The target is the phosphohistidine phosphatase SixA. The site lies mainly on its helices and neighbouring loops, where nonpolar side chains sit among polar and charged ones.

Target sequence: MKLWVLRHGEAEPHGSKPHDSERELTANGREEVLRAAANLVGQPLTAIYASPYMRAQQTAQLVRETLGFEPEIRIVEWLTPDTDPDKVAEQLVSVSEALLVSHNPLVGNLLSYLQHGAGYPPERVSTAGLAELKGDELLVGSMTLDSIKHP

Starting design, a 68-residue minibinder: QHHPSAAEEEQLKAELVALMEEILAKEDDPKHAKKVKKLFKKARKERKKLLIAAKARGEYGSASALNV

Computed backbone of the complex, before any changes:
Amino acid sequence: MKLWVLRHGEAEPHGSKPHDSERELTANGREEVLRAAANLVGQPLTAIYASPYMRAQQTAQLVRETLGFEPEIRIVEWLTPDTDPDKVAEQLVSVSEALLVSHNPLVGNLLSYLQHGAGYPPERVSTAGLAELKGDELLVGSMTLDSIKHP
Amino acid sequence: QHHPSAAEEEQLKAELVALMEEILAKEDDPKHAKKVKKLFKKARKERKKLLIAAKARGEYGSASALNV
Repeated sequence: MKLWVLRHGEAEPHGSKPHDSERELTANGREEVLRAAANLVGQPLTAIYASPYMRAQQTAQLVRETLGFEPEIRIVEWLTPDTDPDKVAEQLVSVSEALLVSHNPLVGNLLSYLQHGAGYPPERVSTAGLAELKGDELLVGSMTLDSIKHP
Repeated sequence: QHHPSAAEEEQLKAELVALMEEILAKEDDPKHAKKVKKLFKKARKERKKLLIAAKARGEYGSASALNV
């Protein structure tokens, strides 16, 4: 079983919008995401989940369009930057081969948590960095990080 | 069975990215609606080539709904 985790593309600088959740992808961020999305072509993706933050939704939409992925993106509150990785792991019980579009620090912490459990340092993930995890199940401390591809 | 090389796959990915960049630049401009439709058709063909490459590696038989 595979799980993909994508950090949103480069976004506008902090303070450029009234609320951080409103910051949008830059032109470079959109290009980064297109390069990352090309690596998902041919993968057995069944669902796309995204944080409600604009930059994550924009990232997910670019992926969906690049893949020609017909199902709608599932906007979920458990992929925000400040979400505890164990909350994400609880949600993964009902998830199969899917893409999660999110932010640091969650992305780095989640990748470490799924591989090793608690107490390990986060993985380093650039904007539009695409991680691929595999395992028999999507369980904490049991997954193998197969790759992180940076745009 | 025929196998595209790693370099050929990277070229196919680059071609898909280039098509998507042009689509994004034009998709909201009604003067380009016909061009955008043609670009989406080309993108579908490039996705099919990448799907064939992935299938040849033995990763997946029927990958996704992307093949429409």

The binder's first helix lies across target L34, R35, A38, N39, E65 and T66, while its second meets V41, G42, L67 and G68. Each variant is made from the best design so far and compared with it, and only swaps that improve on it are kept. All structures and outcomes here are computed, and none has been confirmed by experiment.

## Variant 1: K13L

Is it true that K13L would impair recognition of SixA?

Prediction: True, recognition would be impaired. On the binder's first helix, K13 rests against target A38 and hydrogen-bonds to N39, though it lies near the like charge of target K149. Leucine cannot form that bond, which may be why the variant has no reliable pose.

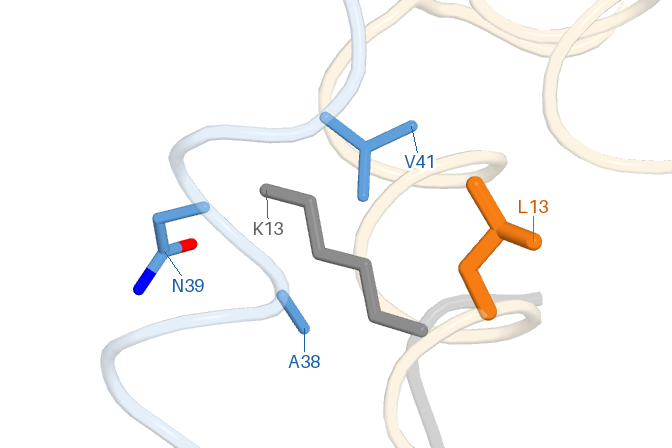
K13L on the earlier pose, with the old side chain gray, the new one orange, and target A38, N39 and V41 blue. Throughout, dashed lines are the polar contacts of just the one model drawn; only those that persist from model to model count as bonds in the text.

## Variant 2: S64W

Would S64W be expected to raise or lower binding?

Prediction: Lower it, most likely. Binder S64 sits in a loop without steady target contact, and with tryptophan the binder's placement becomes uncertain. No lost serine contact explains this.

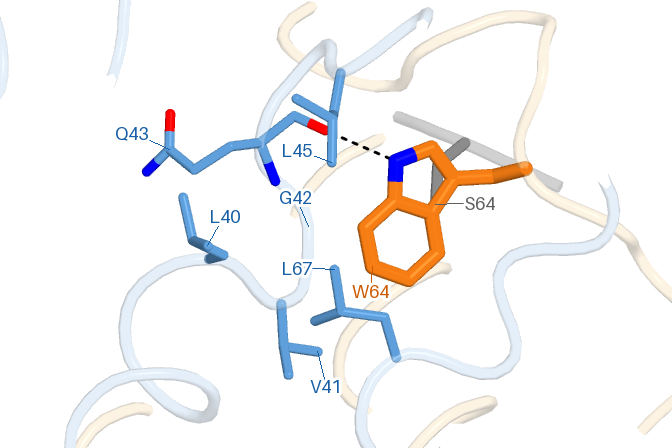
S64W with target V41, G42 and Q43.

## Variant 3: L50Y

How does L50Y compare with the best design so far?

Prediction: It probably falls far short. L50, on the binder's second helix, makes a nonpolar contact with target V41. Tyrosine yields no dependable pose, suggesting that its larger, polar-tipped ring fits poorly there.

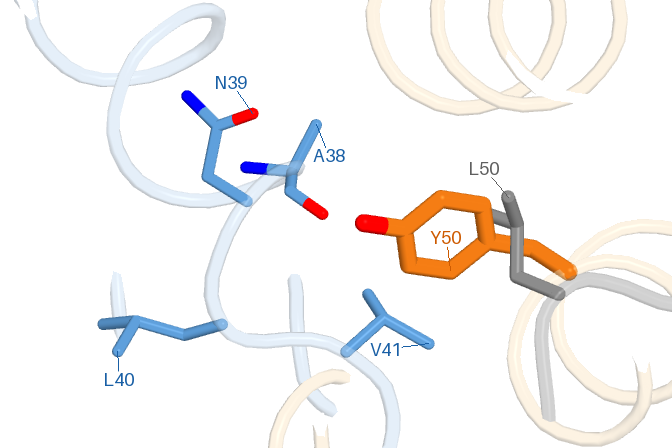
L50Y on the earlier pose, with target A38, N39, L40 and V41.

## Variant 4: E59W

Does E59W damage the interface?

Prediction: Yes, binding likely suffers badly. E59, in a binder loop, only grazes target Q43, yet the tryptophan variant cannot be placed with confidence. So faint a contact does not explain so large a loss.

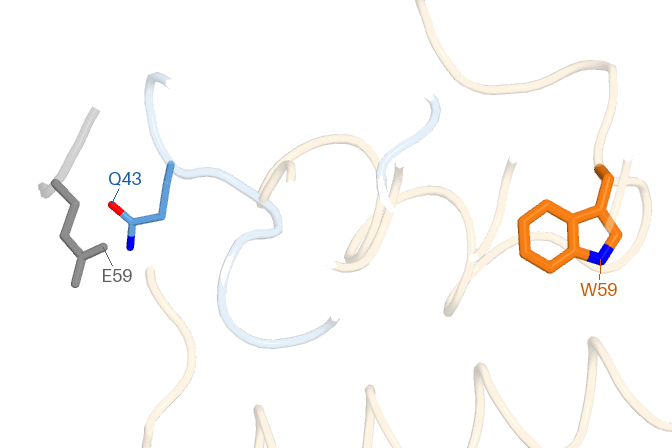
E59W on the earlier pose, with target Q43.

## Variant 5: M20L

How is binding affected by M20L?

Prediction: Very negatively. From the binder's first helix, M20 spans target L34, E65 and T66. Leucine is also nonpolar but gives no reliable pose, perhaps because its shorter, branched chain cannot cover this patch.

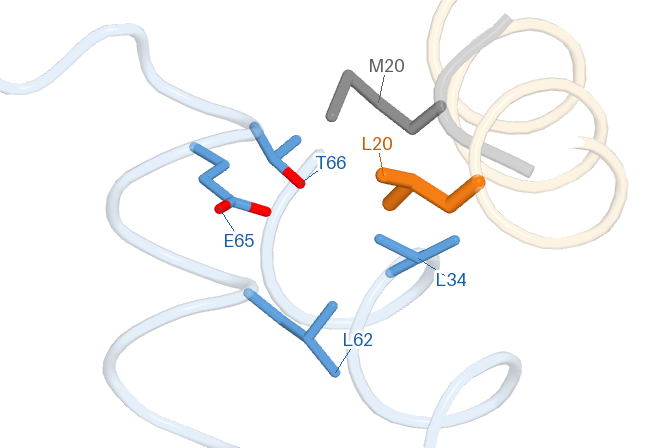
M20L on the earlier pose, with target L34, E65 and T66.

## Variant 6: M20N

Is M20N better, worse or a tie?

Prediction: Far worse. Short, polar asparagine seems a poor substitute for methionine against target L34, E65 and T66, and the pose is again uncertain. Together with M20L, this points to a need for nonpolar reach.

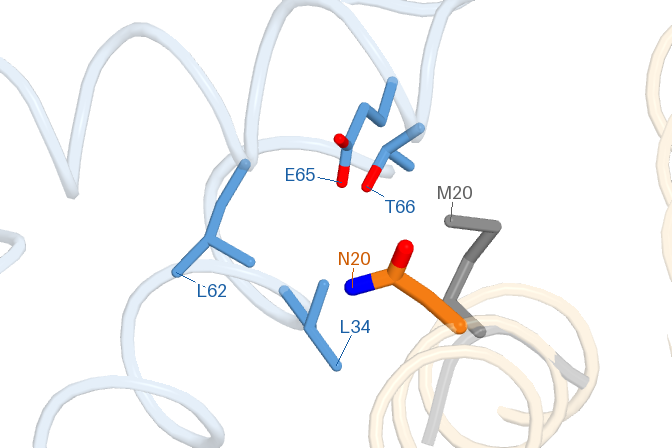
M20N on the earlier pose, with target L34, E65 and T66.

## Variant 7: L51T

Is it true that L51T would impair recognition?

Prediction: Not true; recognition would improve. On the binder's second helix, L51 only brushes target G42, whereas threonine settles against it. The pose shifts, and binder R47 gains contact with target V41. The smaller side chain may let the helix seat better on this target loop. L51T is carried forward.

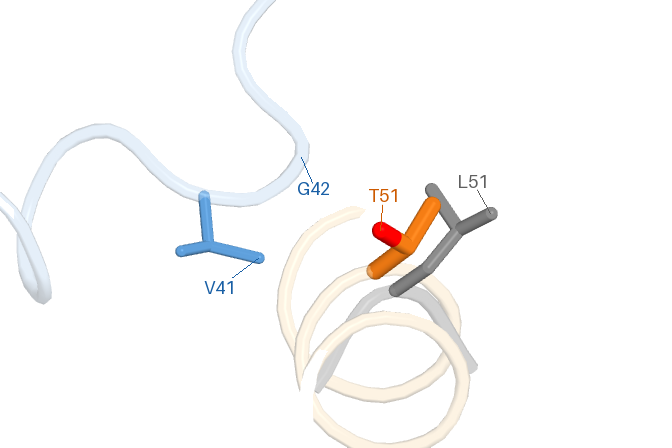
L51T with target V41 and G42.

## Variant 8: K13T

Relative to the design carrying T51, would K13T raise or lower binding?

Prediction: Lower it sharply, most likely. Binder K13 now lies against both target A38 and N39, keeping its hydrogen bond to N39. Threonine can hydrogen-bond too but may be too short to reach, and no clear pose emerges.

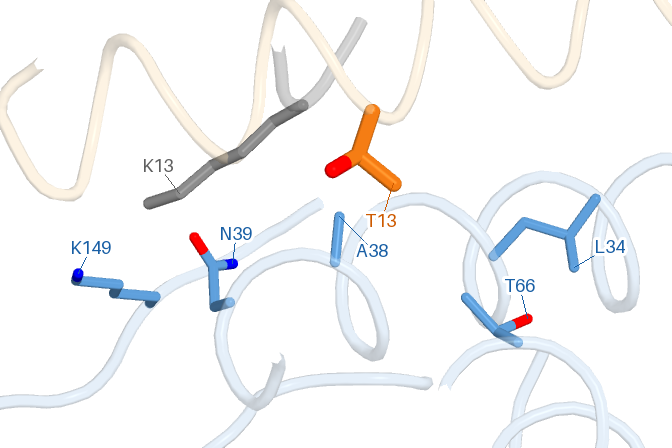
K13T on the earlier pose, with target A38, N39 and K149.

## Variant 9: L16Y

How does L16Y fare against the best design so far?

Prediction: It probably underperforms by a wide margin. L16, on the binder's first helix, presses against target T66. The tyrosine variant lacks a trustworthy pose, possibly because the ring crowds a space suited to leucine.

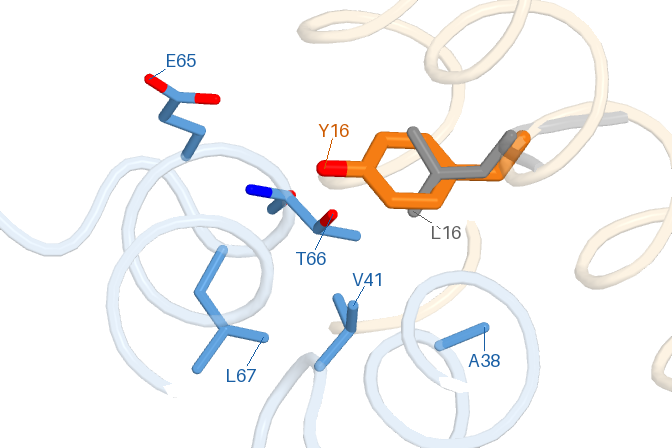
L16Y on the earlier pose, with target E65, T66 and L67.

## Variant 10: V17W and E21H

Do V17W and E21H together damage the interface?

Prediction: Yes, binding likely suffers greatly. On the binder's first helix, V17 nestles against target L34 and R35, while E21 touches target L34 near the like charge of E31. The variant has no reliable pose. Tryptophan may be too bulky, but the effects of the swaps cannot be separated.

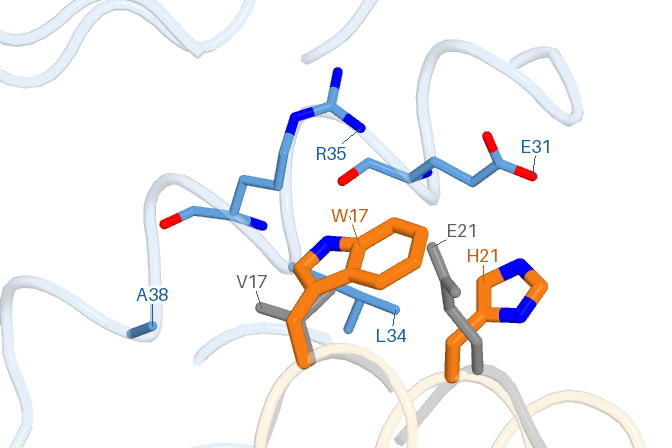
V17W and E21H on the earlier pose, with target E31, L34 and R35.

## Variant 11: L24I and A54H

How is binding affected by L24I with A54H?

Prediction: Negatively, and by a lot. Binder L24, on the first helix, meets target L34 and L62; binder A54, on the second, skims target V41 and G42. With both swaps the placement is uncertain. Isoleucine's different branching, histidine's bulk or both could be responsible.

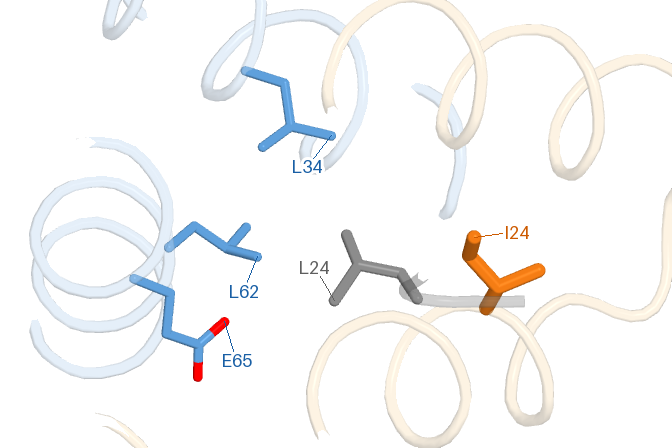
L24I with target L34, L62 and E65.

## Variant 12: R47T

Which label fits R47T: better, worse or tie?

Prediction: Much worse. From the binder's second helix, R47 lies along target V41 and L67 and hydrogen-bonds to the backbone of target T66 and L67. Threonine probably cannot reach those backbone groups, and no dependable pose remains.

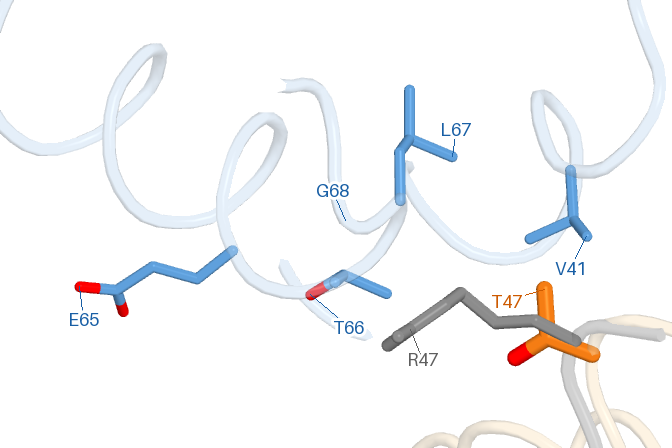
R47T on the earlier pose, with target V41, T66 and L67.

## Variant 13: E21R

Is it true that E21R would impair recognition?

Prediction: Not true; recognition would improve. Binder E21 touches target L34 but puts a negative charge beside target E31. Arginine instead rests on E31 and forms a salt bridge with it, so the gain plausibly comes from turning repulsion into attraction. E21R is carried forward with L51T.

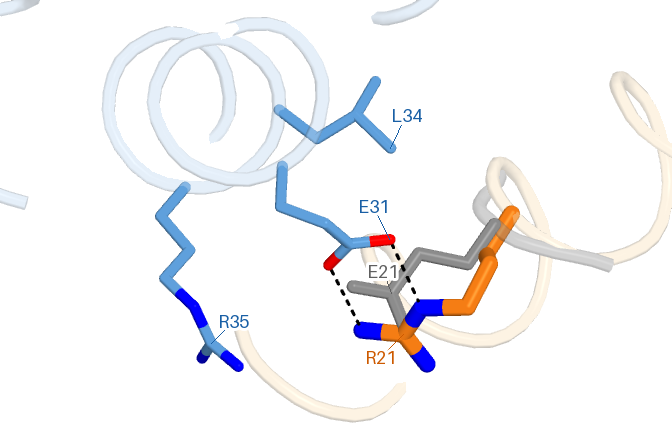
E21R with target E31, L34 and R35.

## Variant 14: K13I

Relative to the design carrying R21 and T51, would K13I raise or lower binding?

Prediction: Lower it greatly, most likely. Isoleucine removes the positive charge near target K149, but also the amine that bonds to target N39, and the pose becomes unreliable. Lysine's contacts appear to outweigh any repulsion.

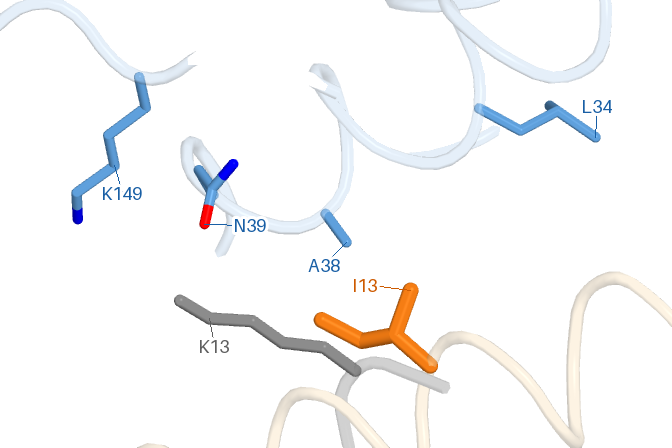
K13I on the earlier pose, with target A38, N39 and K149.

## Variant 15: K13Y and L24M

How does K13Y with L24M compare with the best design so far?

Prediction: It probably does far worse. The swaps replace the binder's lysine at target A38 and N39 and its leucine at target L34 and L62, leaving no clear pose. Earlier results make the loss of K13 a suspect, but L24M is not tested alone.

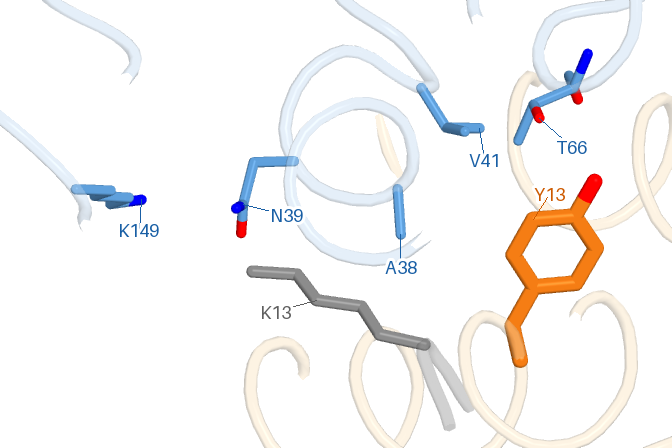
K13Y on the earlier pose, with target A38, N39 and K149.

## Variant 16: M20W

Does M20W damage the interface?

Prediction: No, binding likely holds. Tryptophan covers target L34, E65 and T66 as methionine does, supporting the idea that nonpolar reach matters here. Elsewhere, binder E27 no longer sits near the like charge of target E65, but binder R47 loses its hydrogen bond to the target T66 backbone. With no net gain, M20 stays.

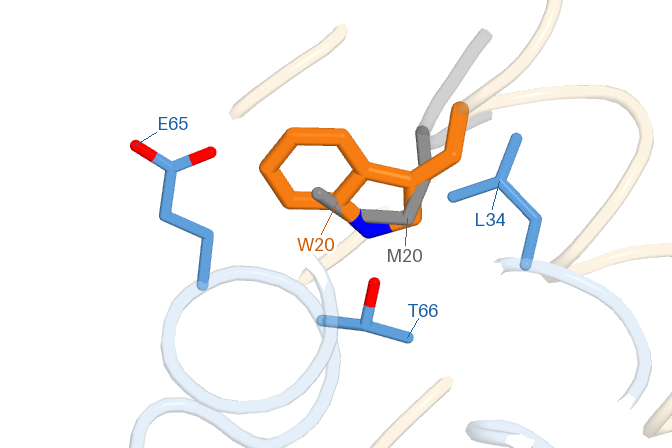
M20W with target L34, E65 and T66.

## Variant 17: H3I and F40R

How is binding affected by H3I with F40R?

Prediction: Positively. Binder position 3 is in a loop and position 40 on the second helix, and neither has steady target contact before or after. Binder R47 also loses its hydrogen bond to the target L67 backbone. The contacts do not explain the gain, and neither swap can be credited alone. Both are carried forward.

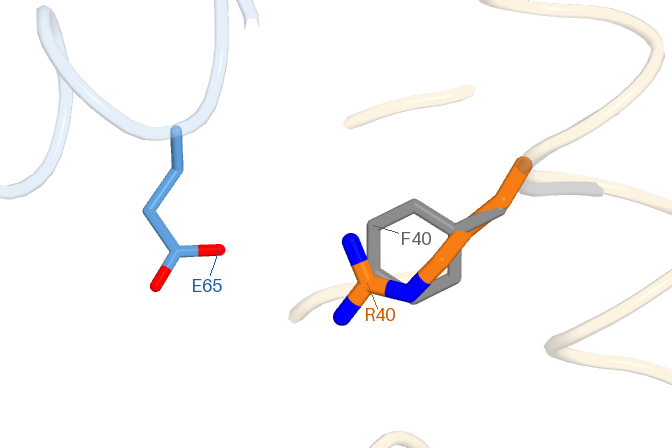
F40R with target E65.

## Variant 18: L66S

Is L66S better, worse or a tie?

Prediction: A tie. Binder L66, in a loop, touches target F69 in the starting design but has no lasting contact in the best design so far. Serine has none either, which may explain why little changes. L66 stays.

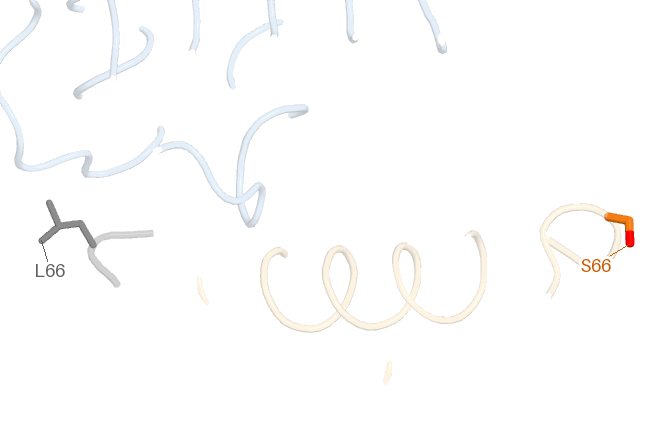
L66S with the old binder laid onto the new pose and no target residue near enough to draw.

## Variant 19: A63S

Is it true that A63S would impair recognition?

Prediction: Not true; recognition stays about steady. Neither alanine nor serine at this binder loop position keeps in contact with SixA, so the added hydroxyl seems to offer nothing. A63 stays.

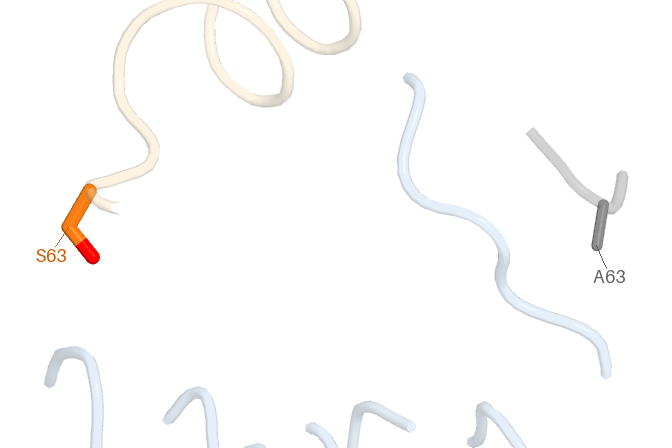
A63S with the old binder laid onto the new pose and no target residue near enough to draw.

## What SixA wants from a binder

The best design overall carries H3I, E21R, F40R and L51T. It is predicted to bind far better than the start, and its interface is modelled with confidence.

Final sequence: QHIPSAAEEEQLKAELVALMREILAKEDDPKHAKKVKKLRKKARKERKKLTIAAKARGEYGSASALNV

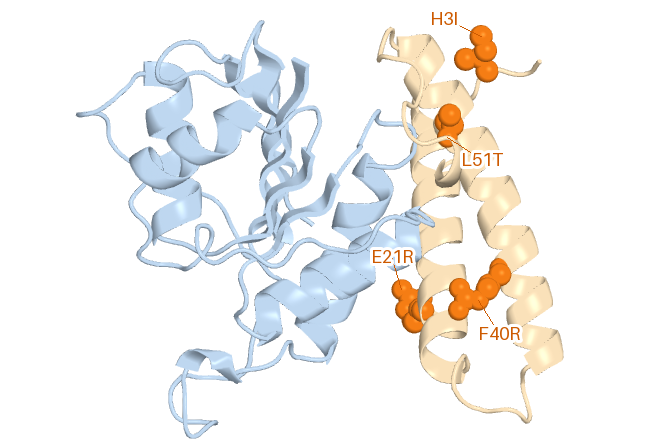
The final complex, with SixA pale blue, the binder pale orange and side chains that differ from the start as orange spheres.

On the binder's first helix, the predictions favor lysine at 13 to hydrogen-bond with target N39, and arginine at 21 to pair with target E31. Position 20 suits a far-reaching nonpolar side chain, methionine or tryptophan, across target L34, E65 and T66. Aliphatic L16, V17 and L24 complete this face of the binder, although the last two are changed only in paired swaps.

On the second helix, they favor arginine at 47 to reach the target backbone at T66, leucine at 50 against target V41, and a small residue such as threonine at 51 against target G42, which binder A54 also touches. Binder I3 and R40 are favored as a pair, for reasons the contacts leave open.

The predictions argue against a negative charge facing target E31, giving up binder K13 or R47, shorter side chains at 20, tyrosine at 16 or 50, and tryptophan at loop positions 59 or 64.